# Substitutions in a minibinder against a Rhodobacterales BON domain-containing protein

Target, a BON domain-containing protein from Rhodobacterales: MASWERSNHPSVVGRAHILDALRQLKPPASLSVTQITVEGKAATITGRLTRDGHGLFLFCQILRFTTPERSQIAQIISVEQKER

Starting minibinder: SNSFKELFKNANLQDAGILFRLLIWILYPIAKKKASKEKSEKLDKIFAKFEKAFEGEDEEEIEELFEELKELIEEIAEENGIDKEIIEAIFFNN

Predicted structure:
């Protein structure tokens, strides 16, 4: 059973529910990637993004997989932090 | 390798859909604002075709669309100075 955890949002559990929530996700106004790392059971994407009227944020997307082959997502963790 | 395509290649179909939505979330703000009107329309069409291909579980079409997306993003990047590191990280192994 896969889950999607975001700060200030309820957890989303189940692949169908995660897809549904992701389809409603608004893209940022701009985005730049600092690093992508894929190793073992994890993949991480980090960088900066902007949202209209809200400024600049650091972001991190963490994908955790059930196996080292990374054939199944176990968890997605999404963090955004406003940058001062 | 540190490629988002590598994650996509190994995923089952539902997980590929999840990864595709994350891909849109990353690529759209980078490419859409920089693309010409013609290429912006092509980008929208490719994303719409991806959605249909996932609904139909058409793995061959999904692979073809990924290559089309890669090619279009490379063209947009070439024309506009978009950060090639992001493109390479998504589509190529380093």
């Amino acid at each position: 059973m896969a889950s999607w955890e975001r700060s200030n949002h309820p957890s989303v559990v189940g692949r169908a529910h995660i897809l549904d929530a992701l389809r409603q996700l608004k893209p940022p106004a701009s985005l730049s990637v600092t690093q992508i790392t894929v190793e073992g059971k994890a993949a991480t994407i980090t960088g900066r993004l902007t949202r209209d009227g809200h400024g600049l944020f650091l972001f991190c997307q963490i994908l955790r997989f059930t196996t080292p082959e990374r054939s199944q997502i176990a968890q997605i963790i999404s963090v955004e932090q406003k940058e001062r | 390798s540190n490629s988002f395509k590598e994650l996509f290649k190994n995923a089952n179909l539902q997980d590929a859909g999840i990864l595709f939505r994350l891909l849109i979330w990353i690529l759209y703000p980078i490419a859409k604002k920089k693309a010409s009107k013609e290429k912006s329309e092509k980008l929208d069409k490719i994303f719409a075709k991806f959605e249909k291909a996932f609904e139909g579980e058409d793995e061959e079409e999904i692979e073809e669309l990924f290559e089309e997306l890669k090619e279009l993003i490379e063209e947009i990047a070439e024309e506009n100075g978009i950060d090639k590191e992001i493109i390479e990280a998504i589509f190529f192994n380093n």

All structures and outcomes here were computed, so they describe how good an interface looked in prediction and were never checked by experiment.

## 1. R21→Y

Binder R21, on helix 2, lay against target L22 and R23, putting like charges close together. Replacing it with tyrosine was predicted to be harmful. The variant had no reliable placement on the target, so removing the positive charge was apparently not enough. The starting design remained the running best.

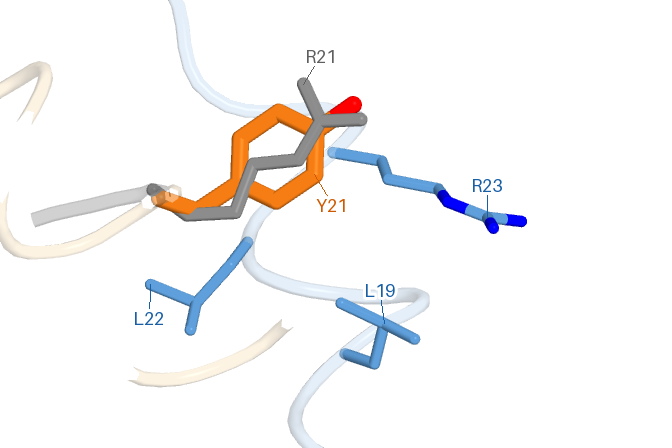
Binder R21→Y, with the old side chain in gray, the new one in orange and target L19, L22 and R23 in blue. Throughout, dashed lines are the polar contacts of just the one model drawn; the text follows the consensus of the predictions, so the two can differ.

## 2. R21→E

The same arginine, beside target L22 and R23, next became glutamate. This substitution was predicted to be helpful and entered the running best. E21 kept both neighbors, added target L19 and formed a salt bridge with R23. Unlike tyrosine, glutamate turned charge repulsion into attraction, which probably explained the difference.

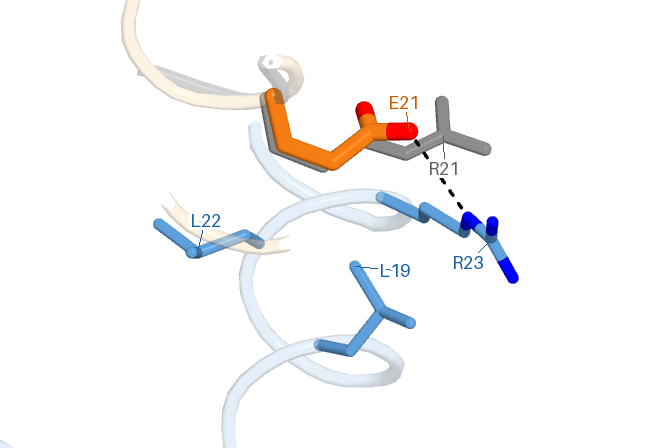
Binder R21→E beside target L19, L22 and R23.

## 3. D15→E

Binder D15, on helix 2, formed a salt bridge with target R15, touched Q72 and I73, and hydrogen-bonded to the I73 backbone. Lengthening it to glutamate was predicted to be very harmful. No dependable complex emerged. With the charge unchanged, the likely problem was reach: an extra methylene could keep the carboxylate from meeting both partners.

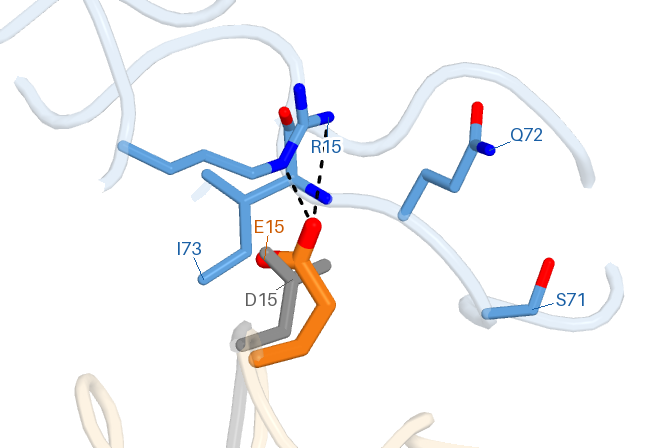
Binder D15→E with target R15, S71, Q72 and I73.

## 4. A11→G and D15→E

This variant combined glycine at binder A11, a loop residue grazing target R70 and S71, with glutamate at D15, the partner of target R15 and I73. The prediction was again strongly harmful, with no convincing placement. Any flexibility from glycine failed to rescue E15, and its own effect stayed unknown.

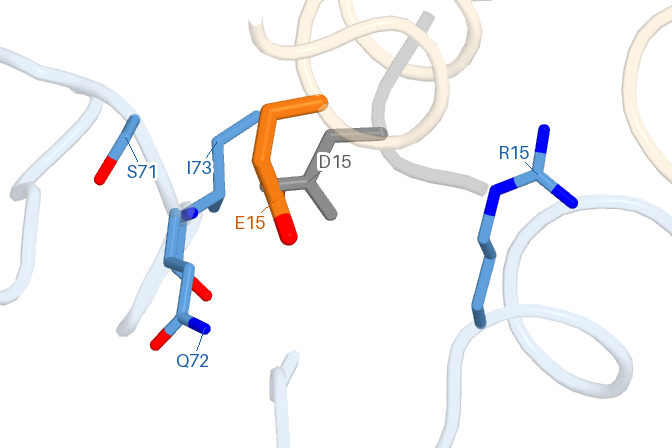
Binder D15→E in the double variant, with target R15, S71, Q72 and I73.

## 5. A89→L

On helix 5, binder A89 touched target V33. Leucine here was predicted to be helpful and was carried forward. L89 reached target I36 as well as V33. Binder I30 and I86 also picked up target L31 and V33, respectively, while binder D15 lost target Q72. The larger side chain probably covered a hydrophobic strand surface more fully.

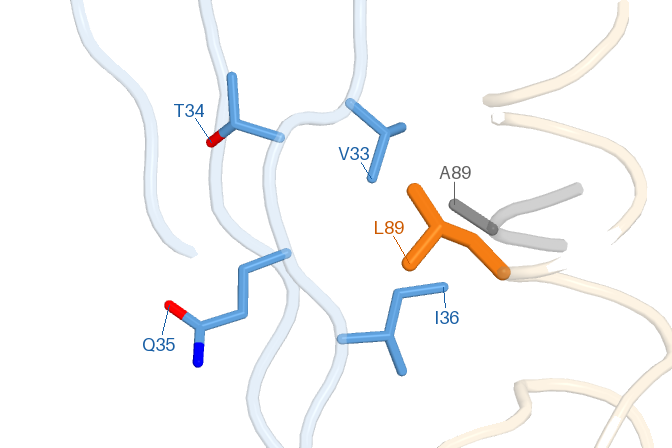
Binder A89→L against target V33, T34, Q35 and I36.

## 6. Y28→F

Binder Y28, on helix 2, rested against target P27. Changing it to phenylalanine was predicted to be harmless, an essentially neutral result, and the running best kept tyrosine. F28 still met P27, suggesting that the ring mattered more than the hydroxyl. Binder P29 lost target S30 and binder I30 lost target L31, at no evident cost.

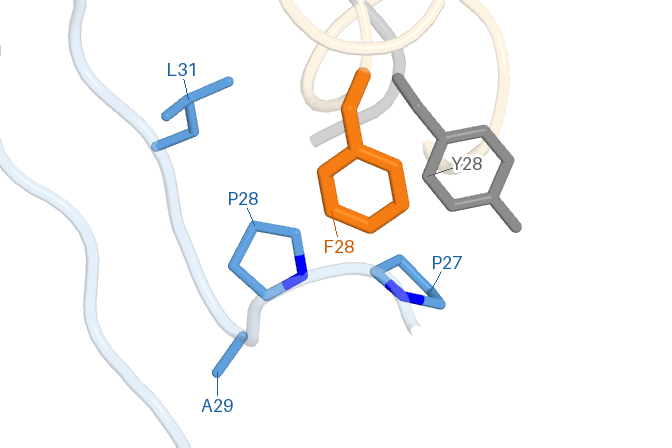
Binder Y28→F near target P27, P28, A29 and L31.

## 7. L19→M

Methionine replaced binder L19, a helix 2 residue in contact with target I73. The substitution was predicted to be severely harmful and left the binding mode uncertain. Both side chains are hydrophobic, so leucine's branched shape may have supplied a fit that flexible methionine could not.

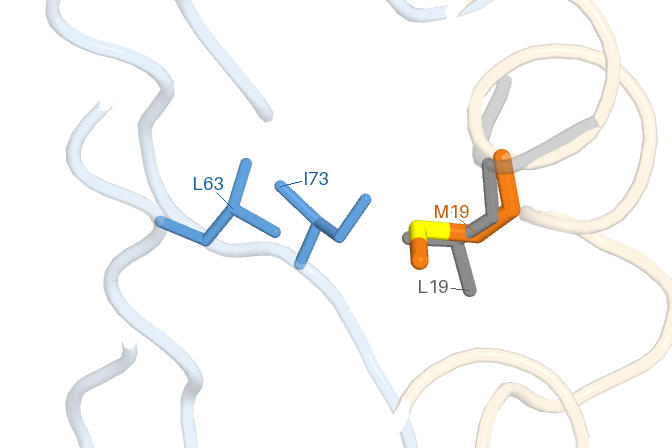
Binder L19→M with target L63 and I73.

## 8. N10→H, Q14→N and E21→T

Binder N10, on helix 1, hydrogen-bonded to the target E69 backbone and touched S71. Binder Q14 lay against target R15, and binder E21 paired with target R23. Substituting histidine, asparagine and threonine, respectively, was predicted to be very harmful. No trustworthy pose remained. Threonine could not preserve the salt bridge, a plausible cost, but any of the substitutions could have contributed.

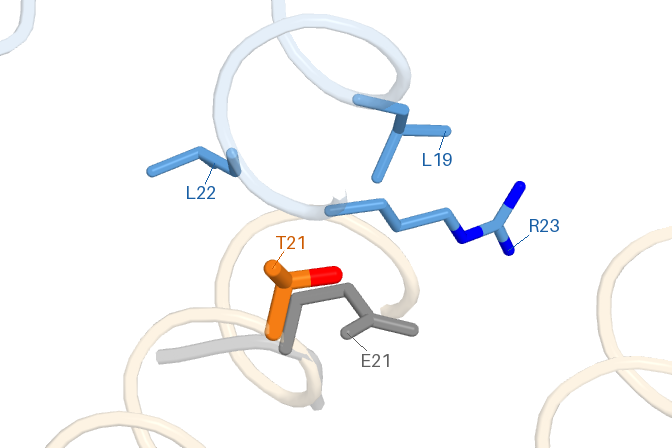
Binder E21→T beside target L19, L22 and R23.

## 9. I18→R and Y28→H

Binder I18, on helix 2, nestled among target R15, I18, L19, L22 and I73, while binder Y28 met target P27. Together, arginine at 18 and histidine at 28 were predicted to be highly harmful. The variant could not be placed reliably. Pushing a positive charge into a mostly hydrophobic site beside R15 seemed the likelier cause, although neither substitution was tested alone.

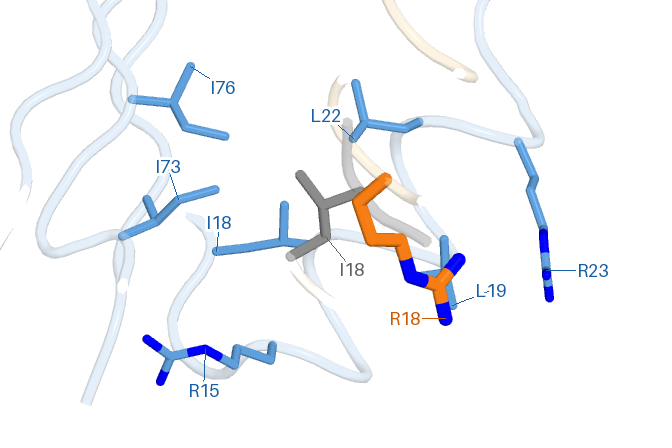
Binder I18→R laid onto the earlier design's pose, among target residues including R15, I18, L19, L22 and I73.

## 10. I18→W

Binder I18, between the target helix and target I73, was now changed alone to tryptophan. This too was predicted to be very harmful, with no credible pose. The indole was probably too bulky, and a snug site would account for the arginine result as well.

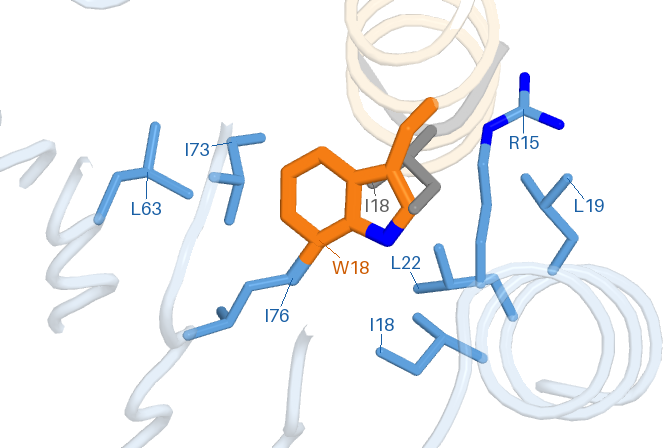
Binder I18→W among target R15, I18, L19, L22, L63, I73 and I76.

## 11. S1→F and A11→M

Binder S1 only brushed target V38, and binder A11 grazed target R70 and S71. Enlarging these loop residues to phenylalanine and methionine was predicted to be strongly harmful. The complex became uncertain, which such faint original contacts did not explain.

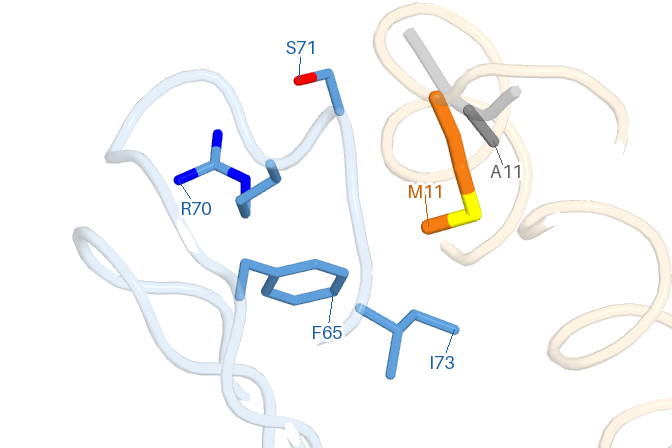
Binder A11→M near target F65, R70, S71 and I73.

## 12. G17→K

Binder G17, on helix 2, hardly reached target L19. Lysine was predicted to be helpful, and this variant became the running best. K17 lay against target L19 without forming a salt bridge to the target. Its aliphatic stem probably added packing, and replacing glycine may also have steadied the helix.

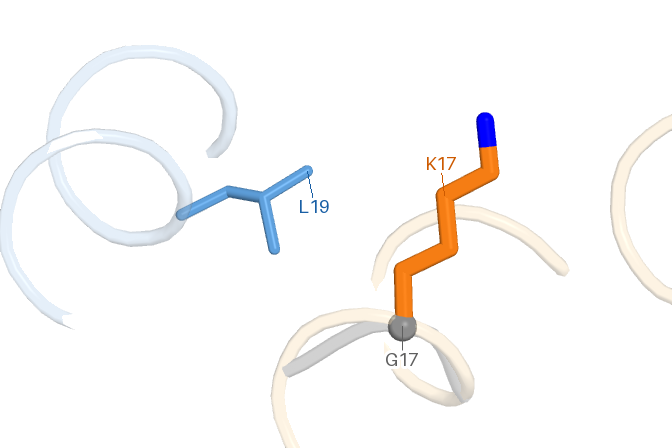
Binder G17→K next to target L19.

## 13. N10→K and P29→V

Lysine replaced binder N10, which bonded to the target E69 backbone, and valine replaced binder P29, which met target P28, S30 and L31 from helix 2. The pair was predicted to be very harmful. K10 lost the hydrogen bond and sat near positively charged target R70, while V29 kept only S30. The salt bridge from binder E6 to R70 also disappeared, as did the hydrogen bond from binder N12 to target S71. Repulsion, poorer packing or both could have been responsible.

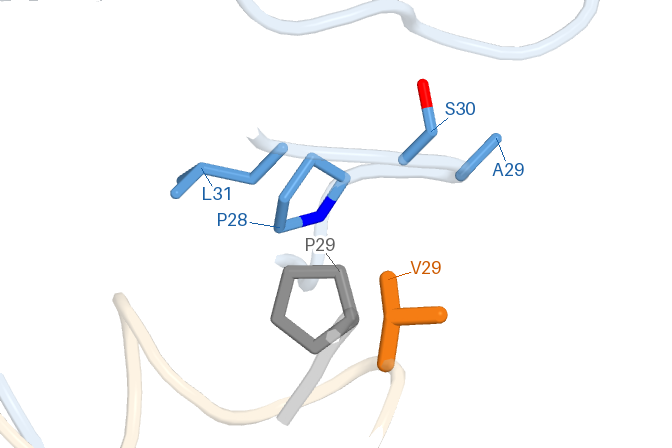
Binder P29→V with target P28, A29, S30 and L31.

## 14. L7→F

Binder L7, on helix 1, sat against target V38, A43 and F65. Phenylalanine in its place was predicted to be severely harmful. F7 contacted target R70 instead, and binder N2, F4 and E6 lost their interactions with target V38, I45 and R70, respectively. The ring apparently did not fit the original patch and displaced the helix.

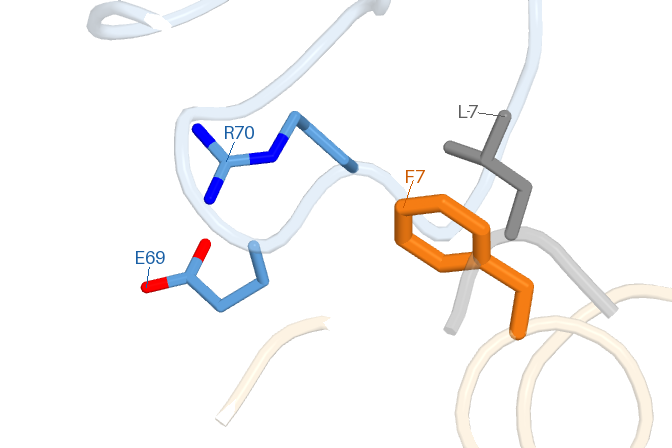
Binder L7→F near target E69 and R70, with the old binder laid onto the new pose.

## 15. F54→L, E85→K and I86→F

Binder F54 on helix 3 and E85 on helix 5 had no consistent target contact, whereas binder I86 touched target V33. Changing them to leucine, lysine and phenylalanine was predicted to be helpful, and all three joined the running best. F86 stayed on V33, L54 and K85 still lacked steady partners, and binder P29 traded target L31 for A29. Better coverage of V33 was possible, but the contacts did not reveal which substitution helped.

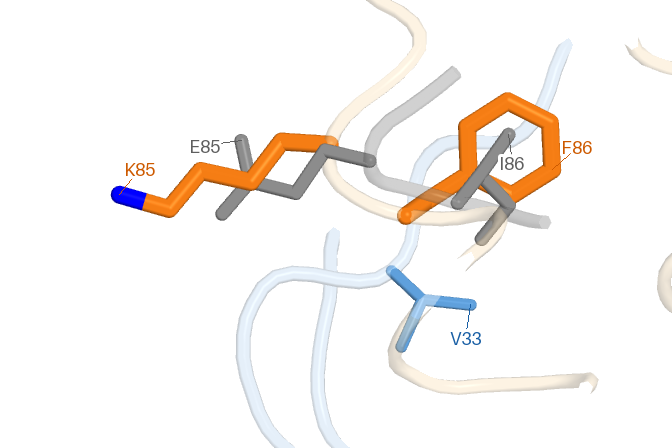
Binder I86→F and E85→K with target V33.

## 16. L7→I and E51→Q

Isoleucine replaced binder L7 on the patch of target V38, A43 and F65. Glutamine replaced binder E51, which formed a salt bridge from helix 3 to target R23. The combination was predicted to be helpful, and both were kept.

I7 retained V38 and A43, while Q51 only skimmed R23. Binder L19, L22 and I26 gained target L63, Q61 and L31, respectively, although binder N2 lost its hydrogen bond to V38 and binder E6 lost target V38 and R70. Isoleucine apparently fitted where phenylalanine had not, and closer seating of helix 2 may have outweighed the losses. Neither substitution could be credited alone.

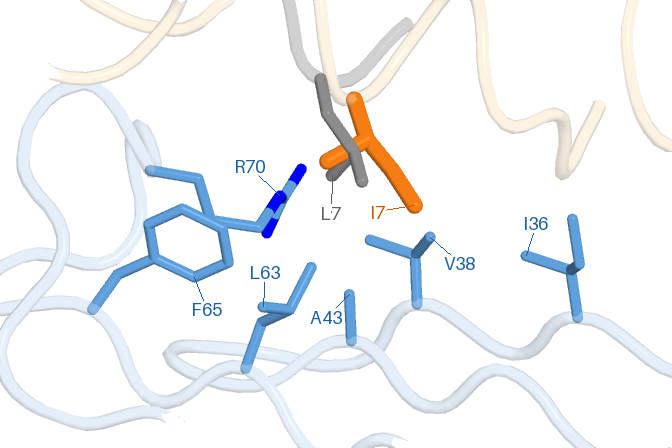
Binder L7→I with target I36, V38, A43, L63, F65 and R70.

## 17. I90→E

Binder I90, on helix 5, made only glancing contact with target V33. Glutamate there was predicted to be very harmful. E90 remained marginal, but binder F86, P29 and L22 lost target V33, A29 and Q61, respectively, and gains at binder N2, I18 and I26 did not compensate. The charge may have disturbed the binder's own packing and shifted the interface.

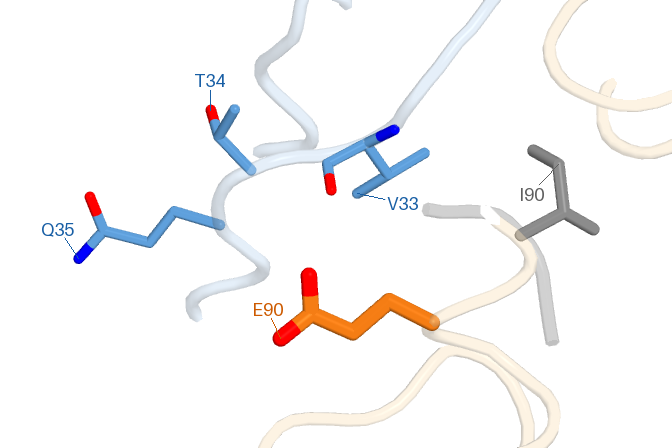
Binder I90→E near target V33, T34 and Q35, with the old binder laid onto the new pose.

## The best design and what the predictions favored

Variant 16 was the overall best, with a confidently modelled interface predicted to be far better than the starting one. It carried L7→I, G17→K, R21→E, E51→Q, F54→L, E85→K, I86→F and A89→L.

Final sequence: SNSFKEIFKNANLQDAKILFELLIWILYPIAKKKASKEKSEKLDKIFAKFQKALEGEDEEEIEELFEELKELIEEIAEENGIDKKFIELIFFNN

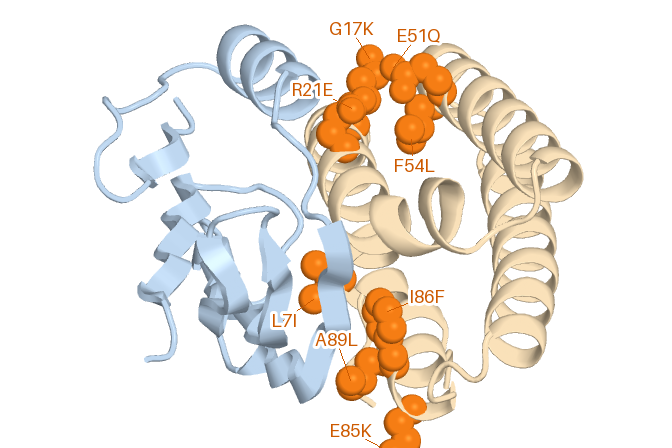
The whole final complex, with the target in pale blue, the binder in pale orange and side chains that differ from the start as orange spheres.

Binder helix 2 carried most of the interface. The predictions favored acids facing the target's arginines: a short aspartate at 15 for R15 and the I73 backbone, and glutamate at 21 for R23. Between them, they favored lysine over glycine at 17 and branched hydrophobic residues at 18 and 19. Binder W25, never varied, and P29 covered the region around target P28, while either tyrosine or phenylalanine at 28 suited target P27.

On the flanks, the predictions favored an aliphatic residue at binder position 7 for target V38 and A43, and leucine at 89, beside a hydrophobic residue at 86, for the strand bearing target V33 and I36. They disfavored aromatic bulk at 7, 18 and 21, a longer acid at 15, methionine at 19 and glutamate at 90.